Client: The target is small ribosomal subunit protein bS6 from Chloroflexota: MREYELTFIVSPSGEEDQLQATIERVSRLVAGVEGEVTDVQPWGRRRLAYPIRHQRDGYFVTLRLRCRAQATAEIERALGLTEEVLRHLLVRWEAA

The starting nanobody, numbered sequentially like the target, is: EVQLVESGGGLVQAGGSLRLSCVASGITLSKTLIAWYRQPPGNERDWVATIFRSLLSYADSVKGRFTVSRDNAKNTLYLQMNSLEPEDTATYYCWDGKHDIWGQGTLVTVSS

A model of the two together, with the target as the first chain:
């Protein structure tokens, strides 16, 4: 088991509860590969450097998660298919 | 209508304690992503702590000193702040991450 930081941007458009619903969906994806979300850090609504799918801003969230190194590819694949996720970045977490 | 109302702020000496409250209406806190933020004078709003279902998360700067909790019967979120330092001086806000709603804020001033 290794620790990772997963930062992703959720589209601000549409449903009022989209941020929370997206975090719940991502948590289920992580659980589906026997991983665990250990920390949730919302960054709030922030402006994008350039529009993504016609959105000029989005909700930024960083999750810390624990999973097998082999599961990271599946997590990233699933995130790429999640329509409300505009962008994601998964990096290995290391104490400074 | 969703409303969040913070209270409990005030003037306190360094090393002291305060407990902030965030009373919610129009939502059920146990089913909502809720967070505390703070805005120091002249600075940007910073994340402090999150409660999401049973998961608690804290900013490094407050870890070990602050505790977030929720009273579901009162639909109230609490922030217990111990060992307060002058750099904790800020307006503290609760934020409903489901609806993107902010409270009005409560001012905490920590004197040296």
């Amino acid at each position: 088991m290794r620790e990772y930081e997963l930062t992703f941007i959720v589209s601000p458009s549409g449903e009022e509860d989209q941020l929370q619903a997206t975090i719940e969906r991502v948590s289920r994806l992580v659980a589906g590969v026997e991983g665990e979300v250990t920390d949730v850090q919302p960054w709030g609504r922030r402006r994008l450097a350039y529009p993504i799918r016609h959105q000029r801003d989005g909700y930024f969230v960083t999750l810390r998660l624990r999973c097998r190194a082999q599961a990271t590819a599946e997590i990233e694949r699933a995130l790429g298919l999640t329509e409300e996720v505009l962008r994601h970045l998964l990096v290995r977490w290391e104490a400074a | 209508e969703v409303q969040l109302v913070e209270s409990g702020g005030g003037l306190v000496q360094a090393g002291g304690s305060l407990r902030l409250s965030c009373v919610a209406s129009g939502i059920t806190l146990s089913k909502t992503l809720i967070a505390w933020y703070r805005q120091p004078p002249g600075n940007e709003r910073d994340w402090v702590a999150t409660i999401f279902r049973s998961l608690l998360s804290y900013a490094d700067s407050v870890k070990g000193r602050f505790t977030v909790s929720r009273d579901n019967a009162k639909n109230t979120l609490y922030l217990q702040m111990n060992s307060l330092e002058p750099e904790d001086t800020a307006t503290y806000y609760c934020w409903d991450g489901k609806h993107d709603i902010w409270g009005q804020g409560t001012l905490v001033t920590v004197s040296s």

Consultant: All structures and binding outcomes here come from computation, and none is measured.

Client: Where does the first trial, T32L/L55K/K98R, land relative to the parent sequence?

Consultant: Below it, by prediction. In the binder's CDR2, Lys55 trades leucine's packing against target Thr38 and Asp39 for a salt bridge to target Glu36. Arg98 in CDR3 adds a salt bridge to target Asp17, while position 32 in CDR1 only grazes target Gln20 either way. The lost packing may matter in this pose, but no edit is isolated.

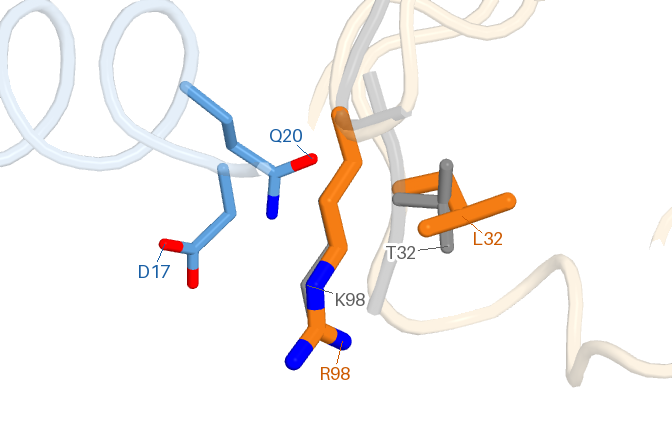
K98R and T32L near target Asp17 and Gln20, with old side chains gray, new ones orange and target residues blue. Dashes in these pictures mark polar contacts in a single prediction; the discussion ignores those that don't recur across predictions.

Client: If T32L/G97N were made, would binding suffer?

Consultant: Yes, predicted binding suffers. In CDR3, Asn97 rests against target Leu19, which glycine hardly reaches. Binder Trp95 loses its own contact with Leu19, and binder Asp100 its hydrogen bond to target Tyr59. A polar amide may suit this greasy spot poorly, though Leu32 could contribute.

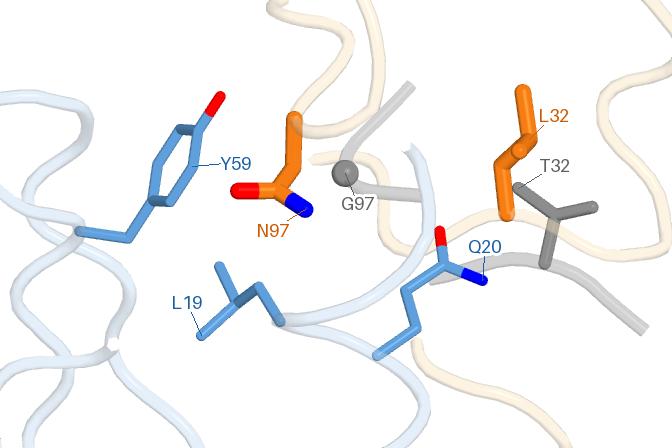
G97N and T32L with target Leu19, Gln20 and Tyr59.

Client: Does R53I/S57D/D100N gain affinity?

Consultant: No, predicted affinity falls sharply, and no reliable pose emerges. In the parent, binder Arg53 pairs with target Glu24, Ser57 hydrogen-bonds to target Asp39 and the Val40 backbone, and Asp100 bonds to target Tyr59. Isoleucine cannot form a salt bridge and Asp57 would face another acid, so either could be responsible.

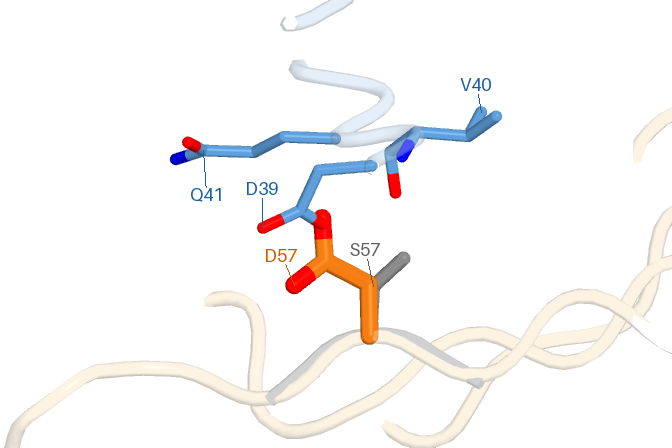
S57D laid onto the parent's pose, beside target Asp39, Val40 and Gln41.

Client: Is complex formation favored or disfavored by R53D?

Consultant: Disfavored, in the model. Arg53 in the binder's CDR2 loses its salt bridge to Glu24 on the target's helix, and aspartate finds no lasting partner. This single edit suggests that a positive charge is useful opposite Glu24.

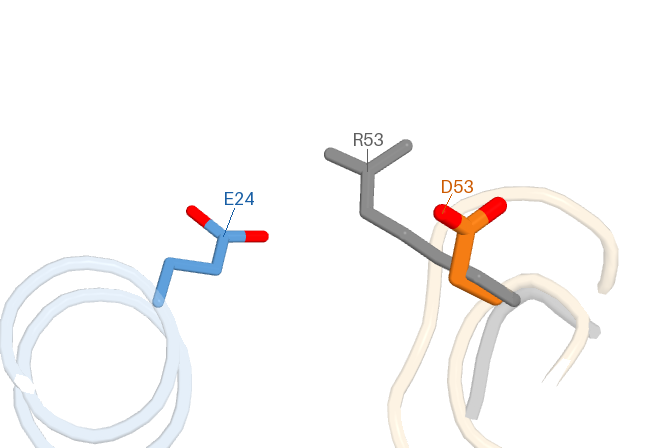
R53D and target Glu24.

Client: Is F52Y/L55M/G97F likely to hurt the interaction?

Consultant: Yes, it is predicted to hurt badly, leaving no trustworthy pose. The parent's Phe52 lies against target Gln20 and Glu24, Leu55 against the target strand, and Gly97 near target Leu19. A ring replacing glycine could crowd the interface, but the other edits remain suspects.

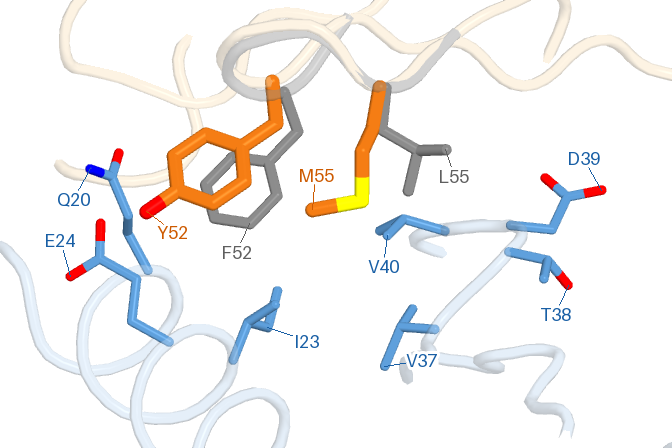
F52Y and L55M laid onto the parent's pose, with target Gln20, Ile23, Glu24 and Val37 through Val40.

Client: Where does K98R alone land?

Consultant: On par with the parent, as predicted. Binder Arg98 keeps lysine's packing on target Asp17 and Gln20 and adds a salt bridge to Asp17. Meanwhile binder Thr50 loses contact with target Pro42, and Asp100 its bond to target Tyr59, which may cancel any benefit.

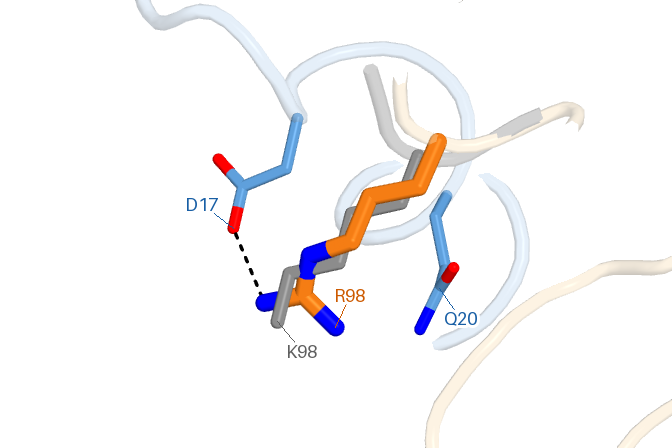
K98R with target Asp17 and Gln20.

Client: Would binding suffer with K31S?

Consultant: No, it is expected to hold steady. This CDR1 residue hydrogen-bonds to target Gln20 through its backbone, which serine does equally well, so the lysine side chain seems dispensable. The starting design remains the parent.

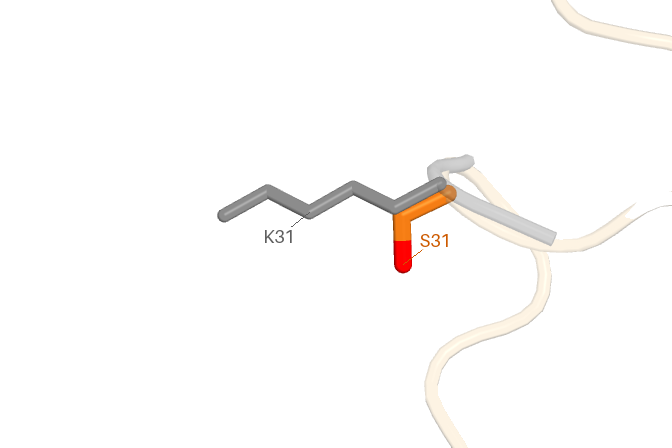
K31S, with no target residue close enough to draw.

Client: Does A35I/G97Y raise affinity?

Consultant: No, computed affinity drops steeply, with no dependable pose. Binder Ala35 just brushes target Pro42 in the parent, and Gly97 brushes target Leu19 and Gln20. Both edits add bulk where room may be limited, and either could obstruct docking.

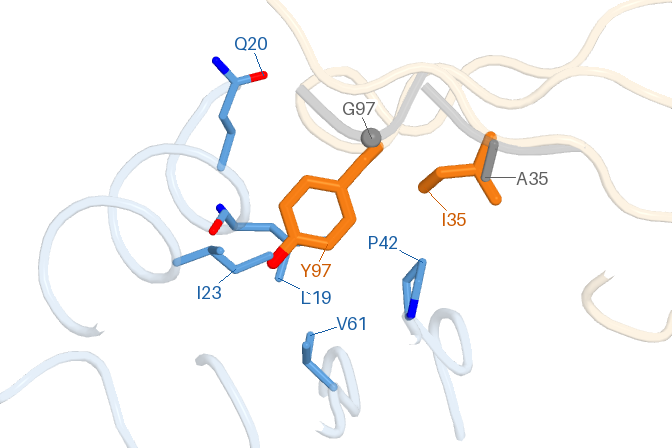
G97Y and A35I laid onto the parent's pose, with target Leu19, Gln20, Ile23, Pro42 and Val61.

Client: Does F52I favor or disfavor the complex?

Consultant: The prediction disfavors it. Binder Ile52 keeps phenylalanine's contact with target Gln20 and exchanges Glu24 for Ile23 and Val40. However, binder Leu33 comes away from Gln20, and Leu55 from target Thr38 and Asp39. Isoleucine's branching close to the backbone may unsettle its neighbors.

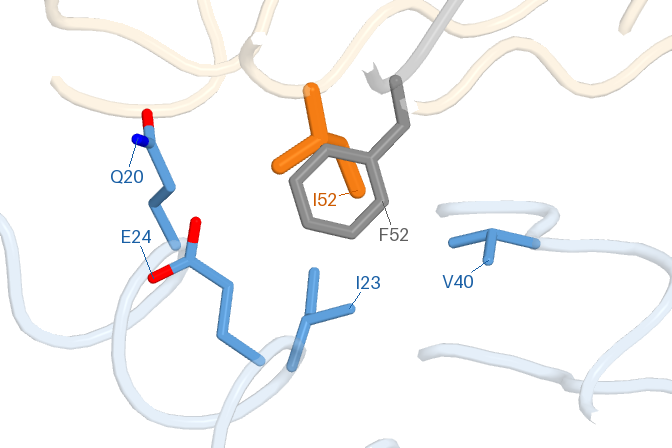
F52I with target Gln20, Ile23, Glu24 and Val40.

Client: Should I expect L33N/L55G/G97P to hurt?

Consultant: Yes, the predicted loss is large, and the pose cannot be placed with confidence. The edits remove binder leucines that pack against target Gln20 and against Thr38 and Asp39, while proline constrains CDR3. Any of these could explain it.

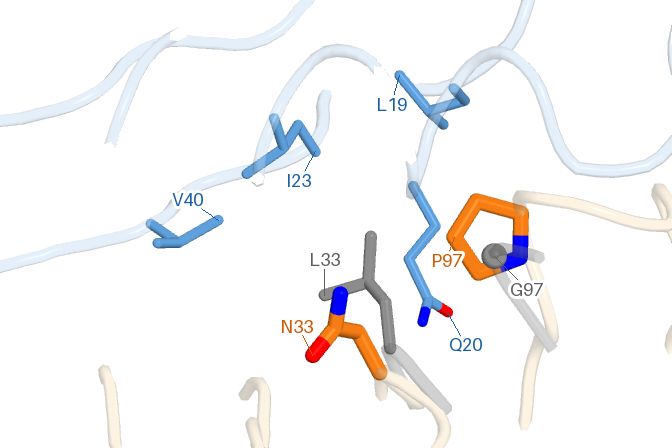
L33N and G97P laid onto the parent's pose, with target Leu19, Gln20, Ile23 and Val40.

Client: How does I34M/F52L/K98R compare with the parent?

Consultant: It is predicted to land above it, and becomes the parent sequence. Binder Arg98 again bridges to target Asp17, and Thr50 gains packing on target Val40. Leu52 touches the target helix more lightly than phenylalanine, and position 34 has no stable target contact before or after. Since K98R alone is neutral, the other edits or the combination probably matter, but the contacts don't show how.

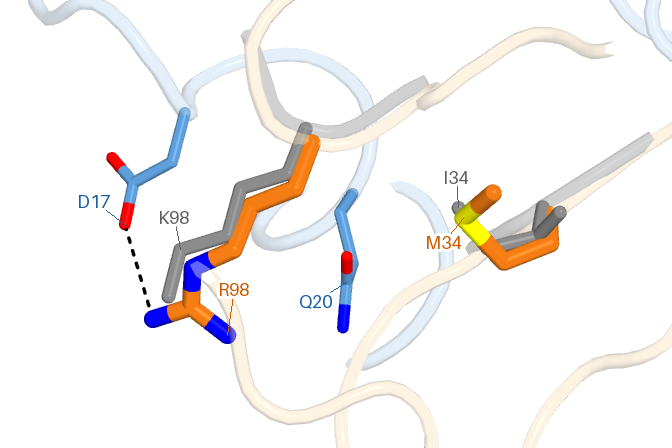
K98R and I34M with target Asp17 and Gln20.

Client: If R53K/S57F were made, would binding suffer?

Consultant: Yes, modelled binding weakens. Binder Lys53 preserves the salt bridge to target Glu24. Phe57 spreads over target Val37 through Val40, but gives up serine's hydrogen bond to the Val40 backbone. That bond may be worth more than broad packing, although lysine could also be a poorer substitute for arginine.

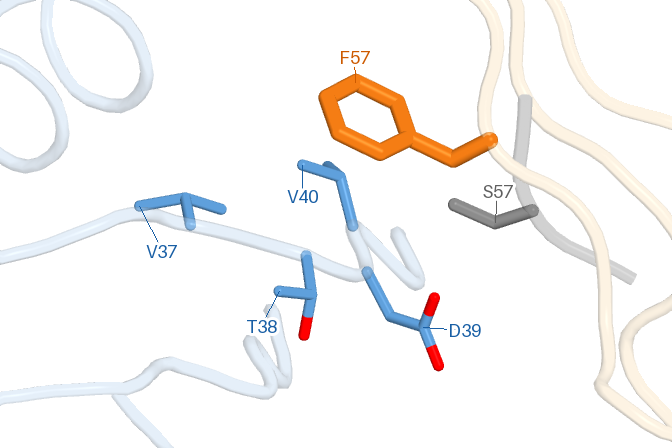
S57F with target Val37, Thr38, Asp39 and Val40.

Client: Is G97V a gain-of-affinity edit?

Consultant: Yes, predicted affinity improves, and the edit is carried forward. Where glycine only skims target Leu19 and Gln20, binder Val97 packs against target Pro42. The pose shifts, and binder Leu33 gains contacts with target Leu19 and Ile23 while losing its backbone bond to Gln20. A compact nonpolar side chain seems to suit this patch, which would fit the poorer variants carrying asparagine, proline or aromatic rings here.

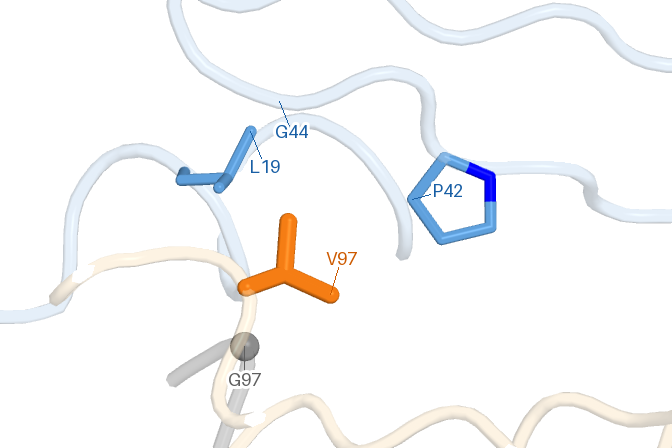
G97V with target Leu19, Pro42 and Gly44.

Client: Is complex formation favored by T32L/L55K?

Consultant: Favored, by prediction, and both edits join the parent. Binder position 55 goes from packing on target Val40 to hydrogen-bonding with the backbone of Val37 and Thr38, as lysine's amine can do with exposed carbonyls. Binder Tyr58 gains a backbone bond to target Asp39, and Arg98 a bond to target Tyr59. Leu32 stays peripheral. Both edits fare poorly in the first trial, where Lys55 reaches Glu36 instead, so the shifted pose may be what makes them useful.

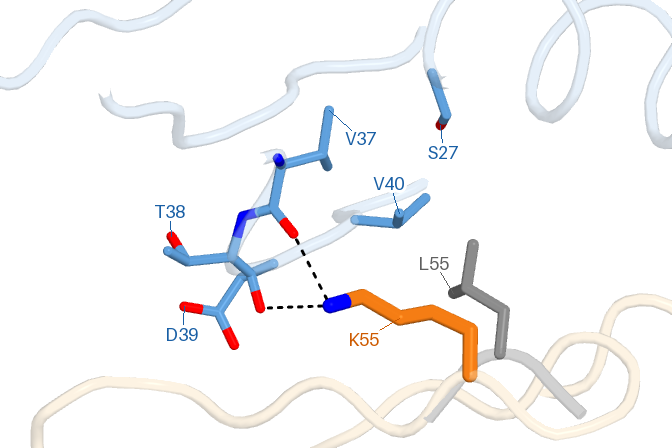
L55K with target Ser27 and Val37 through Val40.

Client: Is Y58D/R98K likely to hurt?

Consultant: Yes, severely, according to the model. Asp58 in the binder's CDR2 retains the backbone bond to target Asp39 but brings a like charge close to it. Binder Lys98 keeps the salt bridge Arg98 now makes to target Glu16, yet loses the side-chain hydrogen bond to target Tyr59. Repulsion and the missing bond are both plausible causes.

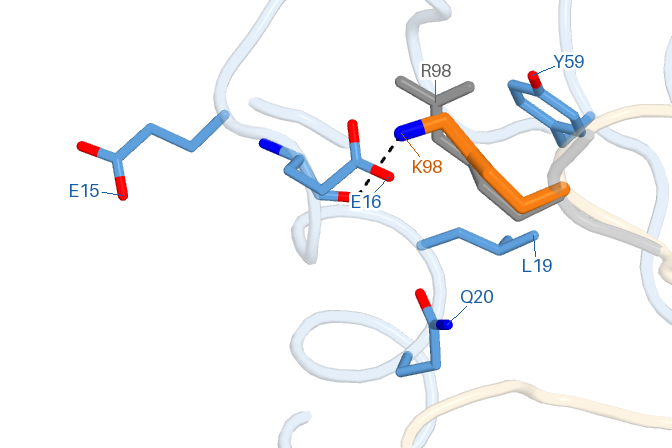
R98K with target Glu15, Glu16, Leu19, Gln20 and Tyr59.

Client: Where does L32Y/Y58P land?

Consultant: Far below the parent, as computed. Binder Tyr32 reaches target Glu16 with packing and a hydrogen bond, but Arg98 loses its salt bridge to that residue. Binder Pro58, lacking an amide hydrogen, loses the backbone bond to target Asp39, and Lys55 lets go of target Thr38. Disrupted strand pairing, competition for Glu16, or both may be responsible.

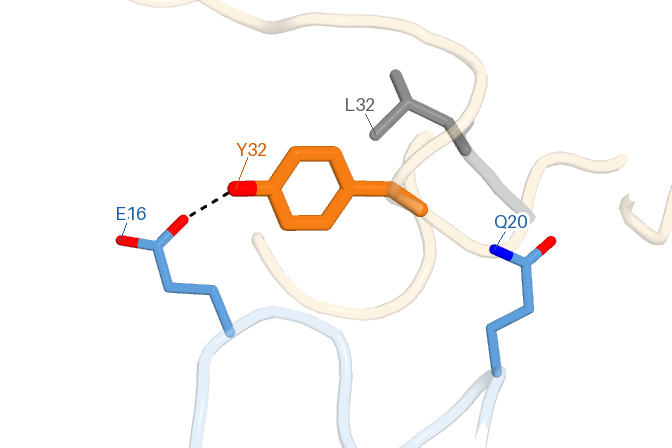
L32Y with target Glu16 and Gln20.

Client: Would binding suffer with R53Y/S57E?

Consultant: Yes, predicted binding suffers greatly, and no credible pose remains. Binder Tyr53 cannot replace the salt bridge to target Glu24, and Glu57 would put a longer, acidic side chain beside target Asp39, where serine bonds to the Val40 backbone. Their effects cannot be separated.

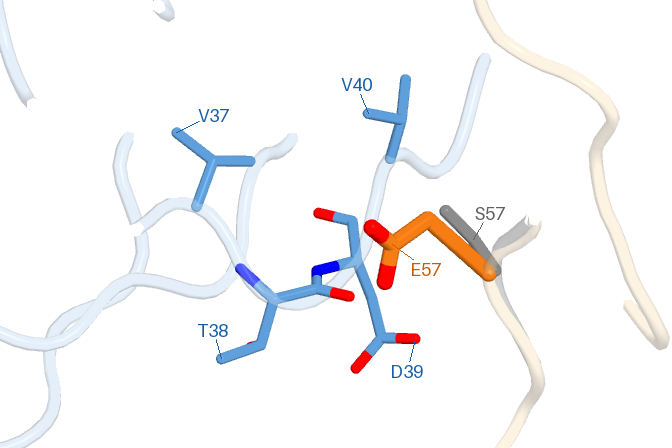
S57E laid onto the parent's pose, with target Val37 through Val40.

Client: Which design is best overall?

Consultant: The one carrying T32L/I34M/F52L/L55K/G97V/K98R. It is predicted to bind far better than the starting design, with a confidently modelled interface: EVQLVESGGGLVQAGGSLRLSCVASGITLSKLLMAWYRQPPGNERDWVATILRSKLSYADSVKGRFTVSRDNAKNTLYLQMNSLEPEDTATYYCWDVRHDIWGQGTLVTVSS

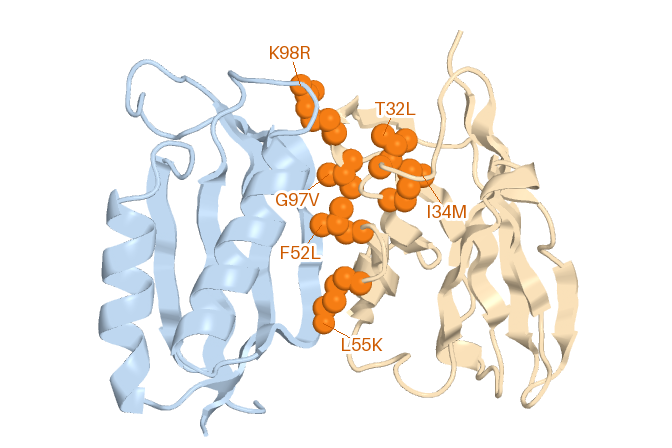
The whole final complex, with the target pale blue, the binder pale orange and the changed side chains as orange spheres.

Client: What does this target want from a binder?

Consultant: The predictions favor hydrogen bonds along the target strand from Val37 to Pro42. The binder supplies them through Lys55, the small hydroxyl side chains of Thr50 and Ser57, the Tyr58 backbone and framework Tyr37, with Trp47 packing alongside.

They also favor nonpolar side chains of moderate size: binder Leu33 and Leu52 against the target helix at Leu19, Gln20 and Ile23, and Val97 against target Pro42. Binder Trp95 covers target Trp43 and Gly44 nearby.

Positive charges suit the target's acids, with binder Arg53 facing Glu24, and Arg98 facing Glu16 while also bonding to target Tyr59. Binder position 31 tolerates serine in the starting pose.

The clearest things to avoid are aspartate at binder position 53 and isoleucine at 52, each predicted to weaken binding on its own. Acids at 57 or 58, proline at 58, and aromatic rings at 57 or 97 also look unfavorable, though that evidence comes only from combined edits.